The target was the bacterial Holliday junction resolvase RecU: MVQDVRGKQLEKQIDHLIKWIDSIGYHGHKNHPKRLNDGKYIEGEPFDFEIFTPSYKCCFDTKECKSNRWSLENAKPHQVDYLKKCKNCGLDAFFLVYFFNYKRLVKFDVDLIIECLSNDVSSLGVDDGKEWKEIYDIKNKGKY

The starting binder was a nanobody, numbered sequentially along its chain: EVQLVESGGGLVQAGGSLRLSCVASGITSGFGYMAWYRQPPGNERDWVATISGKKTSYADSVKGRFTVSRDNAKNTLYLQMNSLEPEDTATYYCWDAKYSIWGQGTLVTVSS

In silico complex, binder last:
């Protein structure tokens, strides 16, 4: 379950979900990290993820938060730009943040993030976002 | 329609200074979260600086040399570039998060 990150990184759980979506004939895709000019990968950079099914289309970046509040310094401009373009195309576009202290996975819509950044809000808590409910129906119907 | 137009680029000697401007038109709710990017010749766009409300942030390569600011009365975002180095040669773009739009860019060339 993507809500269960006990002892595992969120990204690894999303990787399994993406592969499963792909295996059942839908679009699950993980965008690759940007290479340095010498051919090495930039390690630790968050990946962009896409899920397109007949009933749900989204793109998102994953984040992990070890504090009680997620610092918006971690919503990098290039990630915001990517997600906003997806939103403009009609996709559900968000940051997906796992809060270790609360064991909660929280979805923060990109438009919420842009509004908060524009108003000098420095951080968000678990109650400022929403549960990622849209994925549960897909996982149940596909017997994930 | 929201549009962003950059100006102020040109040829400058290393150690010199330039001030770039980005004029926004069609904005009805004021400035929000905006940034400067640059694209060196043959490379991808790199983030340079961000301004959000009163907060600013900078890429490590430009900290202490570049300053982003804005004038809300003129709908203008600025980038003051001091102590320019040849590595700062790039086309500079402004970006607005709310509309996900870019300006057309202004070329800065720093000669040694």
């Amino acid at each position: 379950m993507v809500q269960d990150v006990r002892g595992k990184q969120l990204e690894k759980q999303i990787d399994h979900l993406i592969k499963w979506i792909d295996s059942i004939g839908y679009h699950g895709h993980k965008n690759h990290p940007k290479r340095l000019n010498d051919g090495k990968y930039i390690e630790g950079e968050p990946f962009d993820f896409e899920i397109f099914t007949p009933s749900y289309k989204c793109c998102f970046d994953t984040k992990e938060c070890k504090s009680n509040r997620w610092s918006l310094e971690n919503a990098k401009p290039h990630q915001v730009d990517y997600l906003k373009k997806c939103k403009n195309c009609g996709l559900d576009a968000f940051f997906l943040v796992y809060f270790f202290n609360y064991k909660r996975l929280v979805k923060f819509d990109v438009d919420l993030i842009i509004e908060c950044l524009s108003n000098d809000v420095s951080s968000l808590g678990v109650d400022d976002g929403k549960e990622w409910k849209e994925i549960y129906d897909i996982k149940n119907k596909g017997k994930y | 329609e929201v549009q962003l137009v950059e100006s102020g680029g040109g040829l400058v000697q290393a150690g010199g200074s330039l001030r770039l401007s980005c004029v926004a038109s069609g904005i009805t709710s004021g400035f929000g979260y905006m940034a400067w990017y640059r694209q060196p010749p043959g490379n991808e766009r790199d983030w340079v600086a961000t301004i959000s409300g009163k907060k600013t942030s900078y890429a490590d390569s430009v900290k202490g040399r570049f300053t982003v600011s804005r004038d809300n009365a003129k709908n203008t975002l600025y980038l003051q570039m001091n102590s320019l180095e040849p590595e700062d040669t790039a086309t500079y773009y402004c970006w607005d998060a709310k509309y996900s739009i870019w300006g057309q860019g202004t070329l800065v060339t720093v000669s040694s």

Every structure and binding outcome described here was computed, not measured.

With Tyr33Arg + Lys55Pro swapped in, the nanobody ended up a far weaker predicted binder than the starting baseline. Its Tyr33, in CDR1, had rested against target Leu117 and made a backbone hydrogen bond to Ser118, while its Lys55, in CDR2, only grazed target Asp120 and Ser122. The variant could not be placed reliably, and the two effects could not be separated.

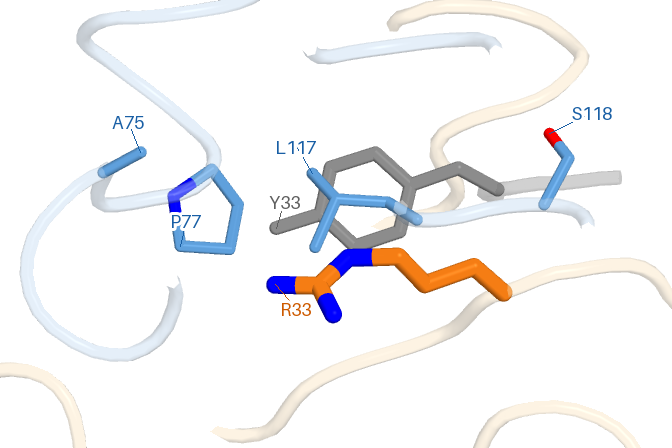
Tyr33Arg, with the old side chain gray, the new one orange, and target Pro77, Leu117 and Ser118 blue. The close-ups each come from a single predicted structure, whose polar contacts are dashed; a bond that most other predictions lack is treated as absent in the text.

Tyr33Val was predicted to make binding far weaker. No dependable pose emerged, perhaps because valine, although hydrophobic, was too short to replace the ring against target Leu117.

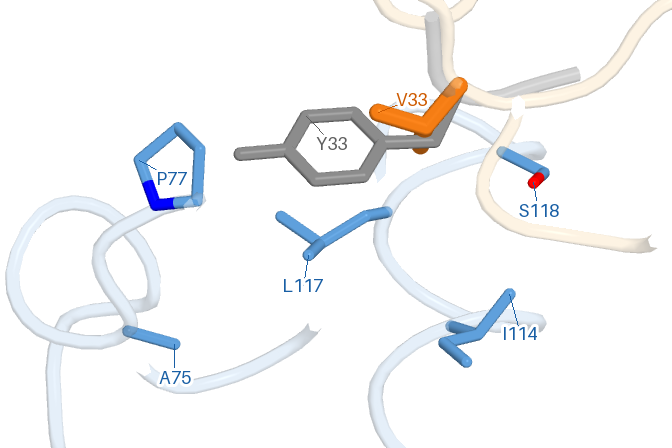
Tyr33Val overlaid on the baseline pose, near target Ile114, Leu117 and Ser118.

The Gly53Leu + Ser100Arg variant, modelled with the target, seemed a much weaker binder. In CDR2, Gly53 had skimmed target Leu117, Ser118 and Asp120; in CDR3, Ser100 had hydrogen-bonded to target Asp81 and lain against Lys84. Added bulk at either site might explain why no convincing complex formed.

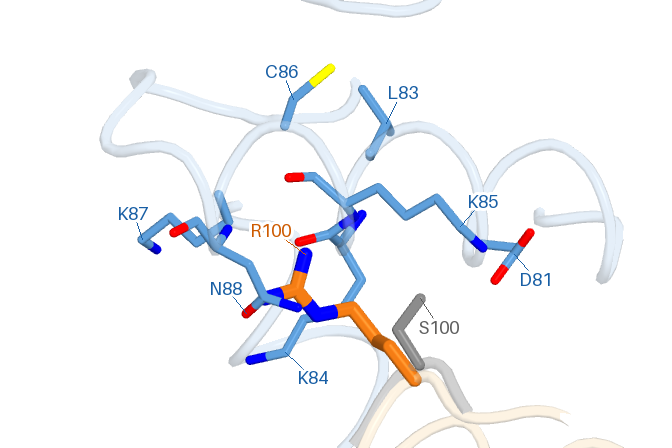
Ser100Arg overlaid on the baseline pose, near target Asp81, Lys84, Lys85 and Asn88.

For Tyr33Asn + Lys98Arg, the computed interface bound far worse. One mutation removed the ring beside target Leu117, while the other conserved a positive charge at the fringe of target Lys84 and Ile114. Ring loss looked the likelier cause, but the pose was uncertain and neither change was isolated.

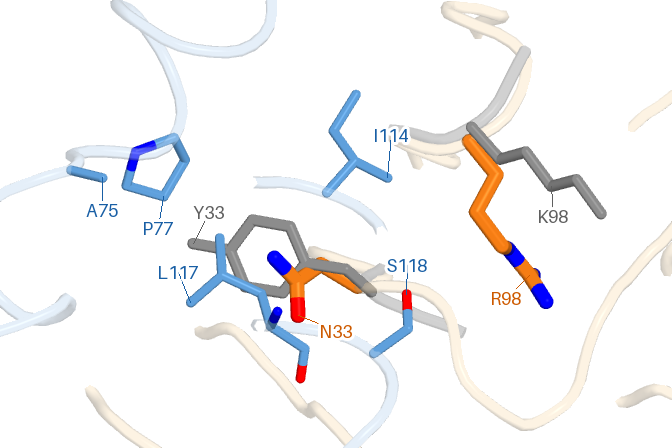
Tyr33Asn + Lys98Arg overlaid on the baseline pose, near target Ile114, Leu117 and Ser118.

Next came Ala97Leu, which greatly diminished predicted binding. The alanine's methyl group, in CDR3, had fitted against target Ile114. Leucine gave no trustworthy pose, suggesting little spare room there.

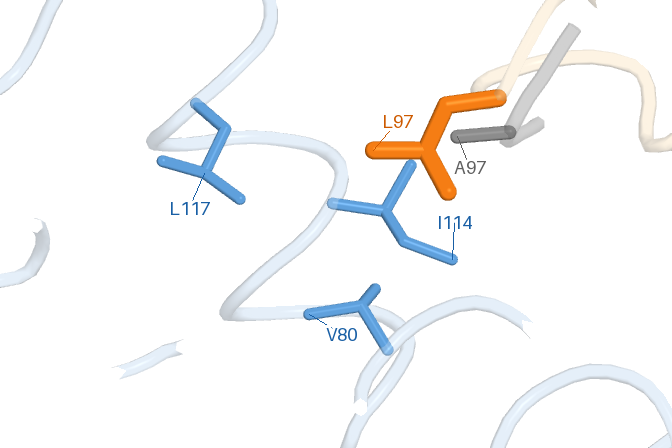
Ala97Leu beside target Val80, Ile114 and Leu117.

Swapping in Ser52Asp left a far weaker predicted binder. This CDR2 serine had lightly touched target Leu117 and Asp120. A carboxylate there may have repelled Asp120, though there was no reliable complex to inspect.

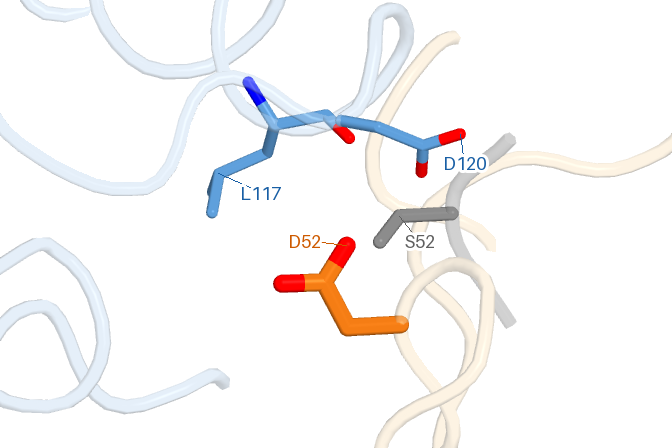
Ser52Asp beside target Leu117 and Asp120.

By prediction, Tyr33Arg alone made binding far weaker. The pose was again unresolved, so this mutation was damaging even without Lys55Pro. A flexible, charged side chain was presumably a poor partner for target Leu117.

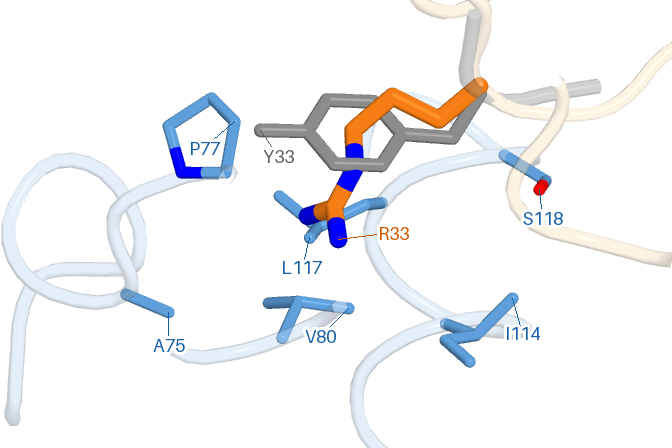
Tyr33Arg overlaid on the baseline pose, near target Val80, Ile114, Leu117 and Ser118.

Modelled in the complex, Ser100Trp appeared to bind more weakly. The indole spread across target Lys84, Lys85 and Asn88, but the serine's hydrogen bond to Asp81 disappeared. Binder Trp95 also lost its bond to target Asp81 and its contact with Val80. Those losses apparently outweighed the gains, which included bonds from binder Tyr33 and Tyr37 to that same aspartate.

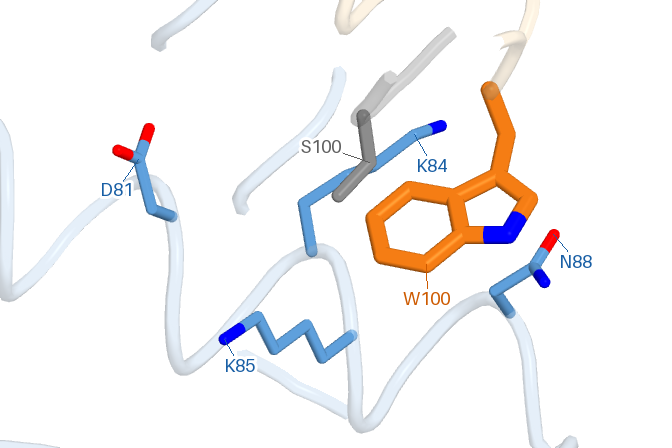
Ser100Trp beside target Asp81, Lys84, Lys85 and Asn88.

With Tyr33Ile, the modelled interface bound far worse. No credible pose remained. As with valine, a branched aliphatic group seemed unable to stand in for the flat ring against target Leu117.

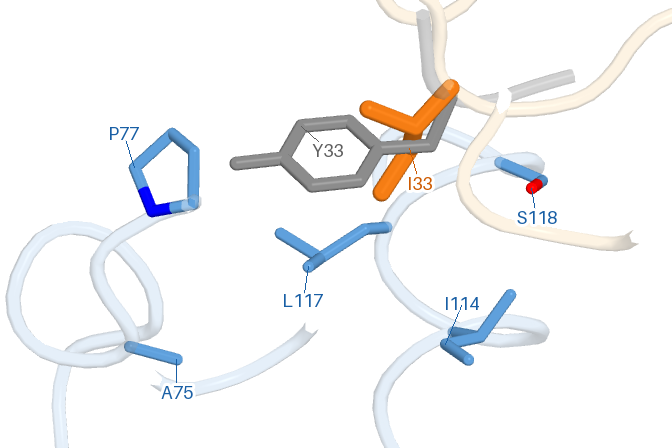
Tyr33Ile overlaid on the baseline pose, near target Ile114, Leu117 and Ser118.

Phe31Leu was examined next, and it enhanced predicted binding, becoming the baseline. Neither side chain at this CDR1 position touched the target consistently. Elsewhere, binder Tyr99 gained a backbone hydrogen bond to target Asn88, and binder Trp47 lost contact with target Pro77. The effect was presumably indirect; the contacts did not clearly explain it.

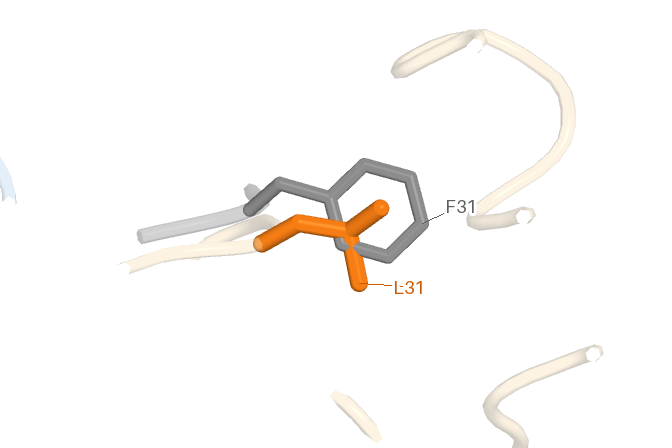
Phe31Leu, with no target residue close enough to draw.

With Ser57Lys + Ser100Gly introduced, the nanobody ended up a stronger predicted binder, and both mutations were carried forward. In CDR2, Lys57 just reached target Glu73, where serine had made no steady contact. Gly100 gave up the serine's hydrogen bonds to target Asp81 and Lys85, while binder Trp102 settled against that aspartate. Charge attraction or extra room around CDR3 could have helped, but neither mutation was tested alone.

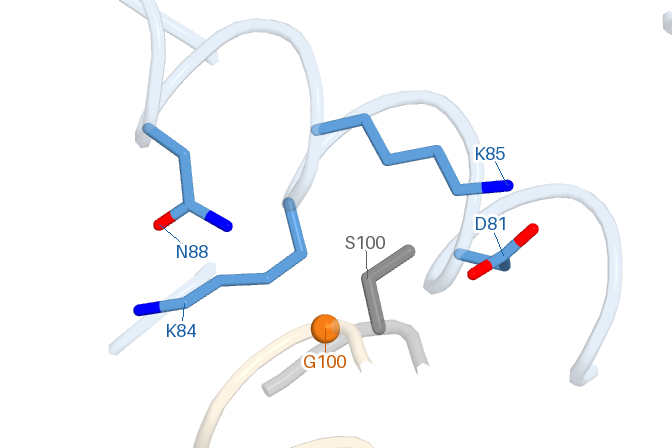
Ser100Gly beside target Asp81, Lys84, Lys85 and Asn88.

Gly30Ser was predicted to leave binding about the same and was not kept. Neither residue at this CDR1 position engaged the target steadily, so the hydroxyl had no obvious partner there.

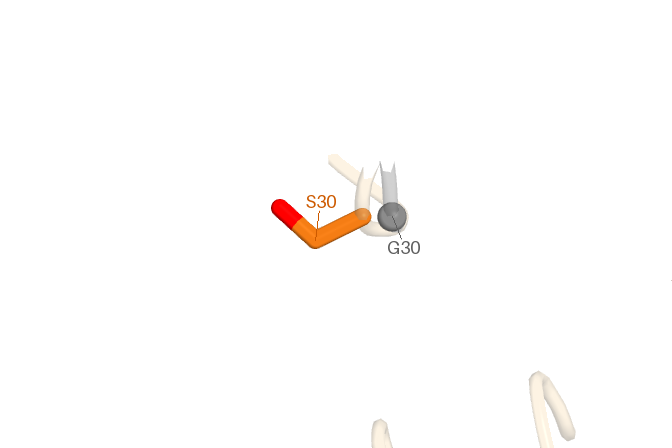
Gly30Ser, with no target residue close enough to draw.

The Tyr99Asp variant seemed a stronger binder in the model and became the baseline. Position 99, in CDR3, lost its backbone bond to target Asn88 and only brushed Lys84, whose positive charge may have suited the aspartate. The pose also shifted: binder Tyr33 now pressed against target Val80 and Asp81 and hydrogen-bonded to the latter. That fuller engagement plausibly compensated for binder Trp95 leaving target Pro77 and Val80, and binder Lys55 leaving target Asp120.

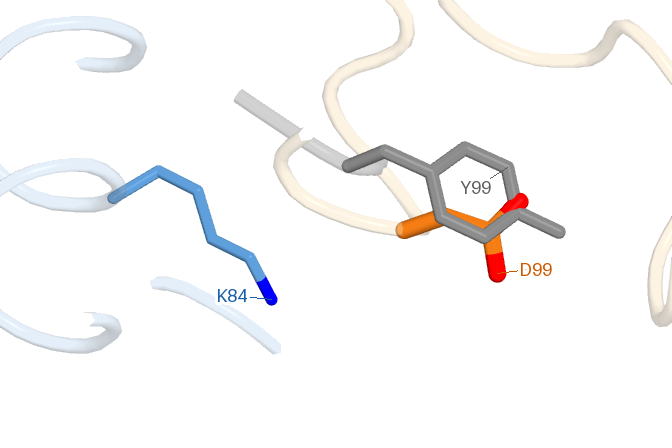
Tyr99Asp beside target Lys84.

For Gly32Tyr, the computed interface bound much as before, and the baseline stood. The new CDR1 ring leaned on target Ser118, which glycine had scarcely reached, but binder Tyr33 lost its packing against target Asp81. The two changes may have cancelled.

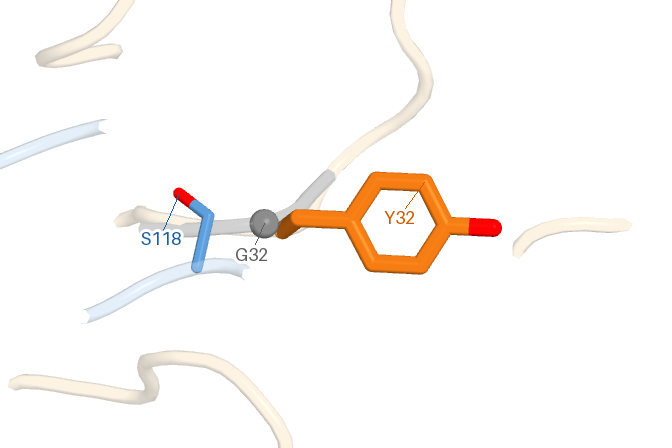
Gly32Tyr beside target Ser118.

Then came Gly53Arg, which diminished predicted binding. Glycine's glancing contacts gave way to backbone hydrogen bonds with target Ser118 and Asp120, and in the shifted pose binder Ser52 engaged both residues too. However, binder Tyr33 traded its hold on target Val80 and Asp81 for contact with Ser118, apparently a poor exchange.

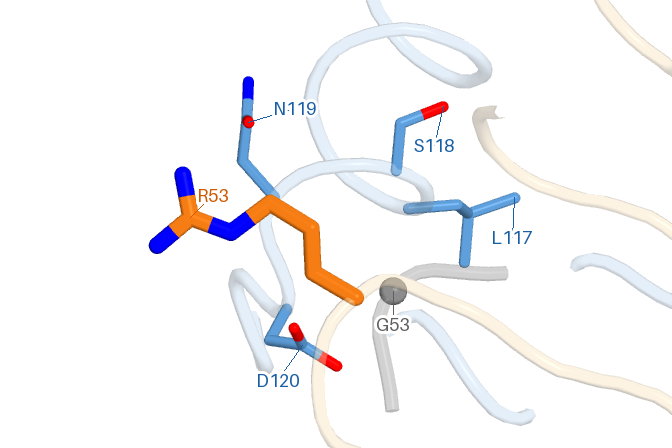
Gly53Arg beside target Leu117, Ser118, Asn119 and Asp120.

With Lys98Arg swapped in, predicted binding ended up much like the baseline's, and lysine stayed. Both residues made a salt bridge to target Glu115 and a backbone hydrogen bond to Lys84, so either cation seemed adequate. This also pointed to Tyr33Asn as the problem in the earlier pair, albeit on a different baseline.

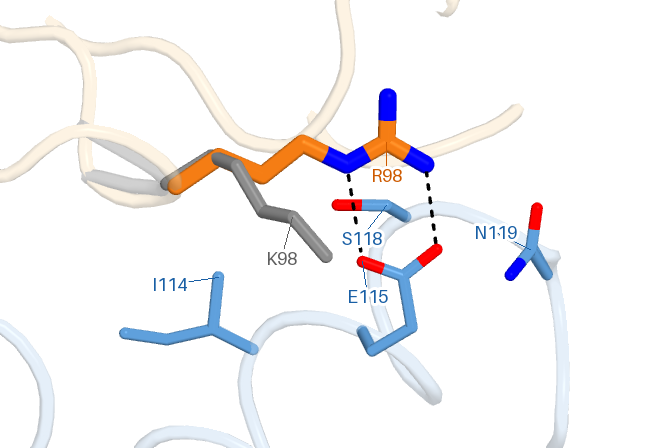
Lys98Arg beside target Ile114, Glu115, Ser118 and Asn119.

According to the prediction, Lys54Asp made binding far weaker. The CDR2 backbone kept its hydrogen bond to target Asp120, but the lysine lying against that residue became a nearby, presumably repulsive, negative charge. Binder Tyr33 also let go of target Val80 and Asp81, and contacts regained by binder Lys55 and Trp95 did not compensate.

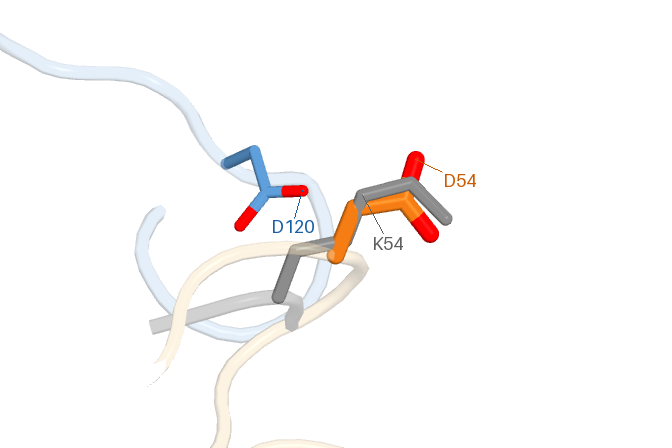
Lys54Asp beside target Asp120.

Modelled against the target, Tyr33Leu looked a far weaker binder. Tyrosine had spanned target Val80, Asp81, Ile114 and Leu117 while hydrogen-bonding to Asp81. Leucine kept only Leu117, adding a backbone bond to Ser118. Binder Tyr37 also lost target Asp81, and binder Thr50 lost target Pro77. Leucine probably lacked the reach and polar tip to bridge the two helical stretches.

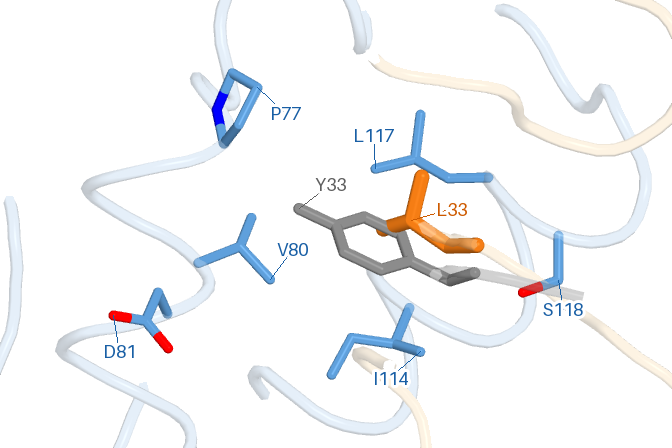
Tyr33Leu beside target Val80, Asp81, Ile114 and Leu117.

The best design carried Phe31Leu + Ser57Lys + Tyr99Asp + Ser100Gly and was predicted to bind far better than the start: EVQLVESGGGLVQAGGSLRLSCVASGITSGLGYMAWYRQPPGNERDWVATISGKKTKYADSVKGRFTVSRDNAKNTLYLQMNSLEPEDTATYYCWDAKDGIWGQGTLVTVSS

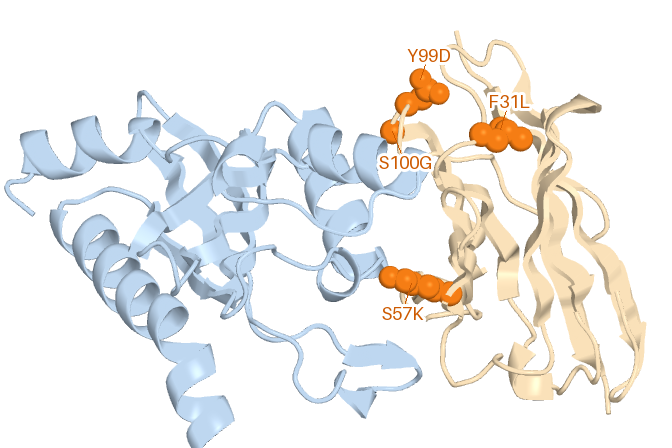
The final complex, with the target pale blue, the binder pale orange and the side chains that differ from the start as orange spheres.

Above all, the predictions favored tyrosine at binder position 33, bridging the target's Val80 and Asp81 to its Ile114 and Leu117. Aliphatic, polar and charged replacements all fared badly, although no other aromatic was tried. In the confidently modelled final interface, binder Tyr37 and Trp95 also hydrogen-bonded to target Asp81, making it the polar centre of the site, while binder Trp47, Thr50 and Lys57 covered target Pro77.

Around that core, the models preferred small binder residues in Gly53, Ala97 and Gly100, the last tested only together with Lys57. They also favored complementary charges: Lys54 beside target Asp120, lysine or arginine at 98 for target Glu115, and possibly Asp99 near target Lys84. Binder Leu31 helped without steady contact. The things to avoid, on these predictions, were acidic residues at 52 or 54, bulk at 53, 97 or 100, and peripheral contacts gained by pulling Tyr33 away from the target's Val80 and Asp81.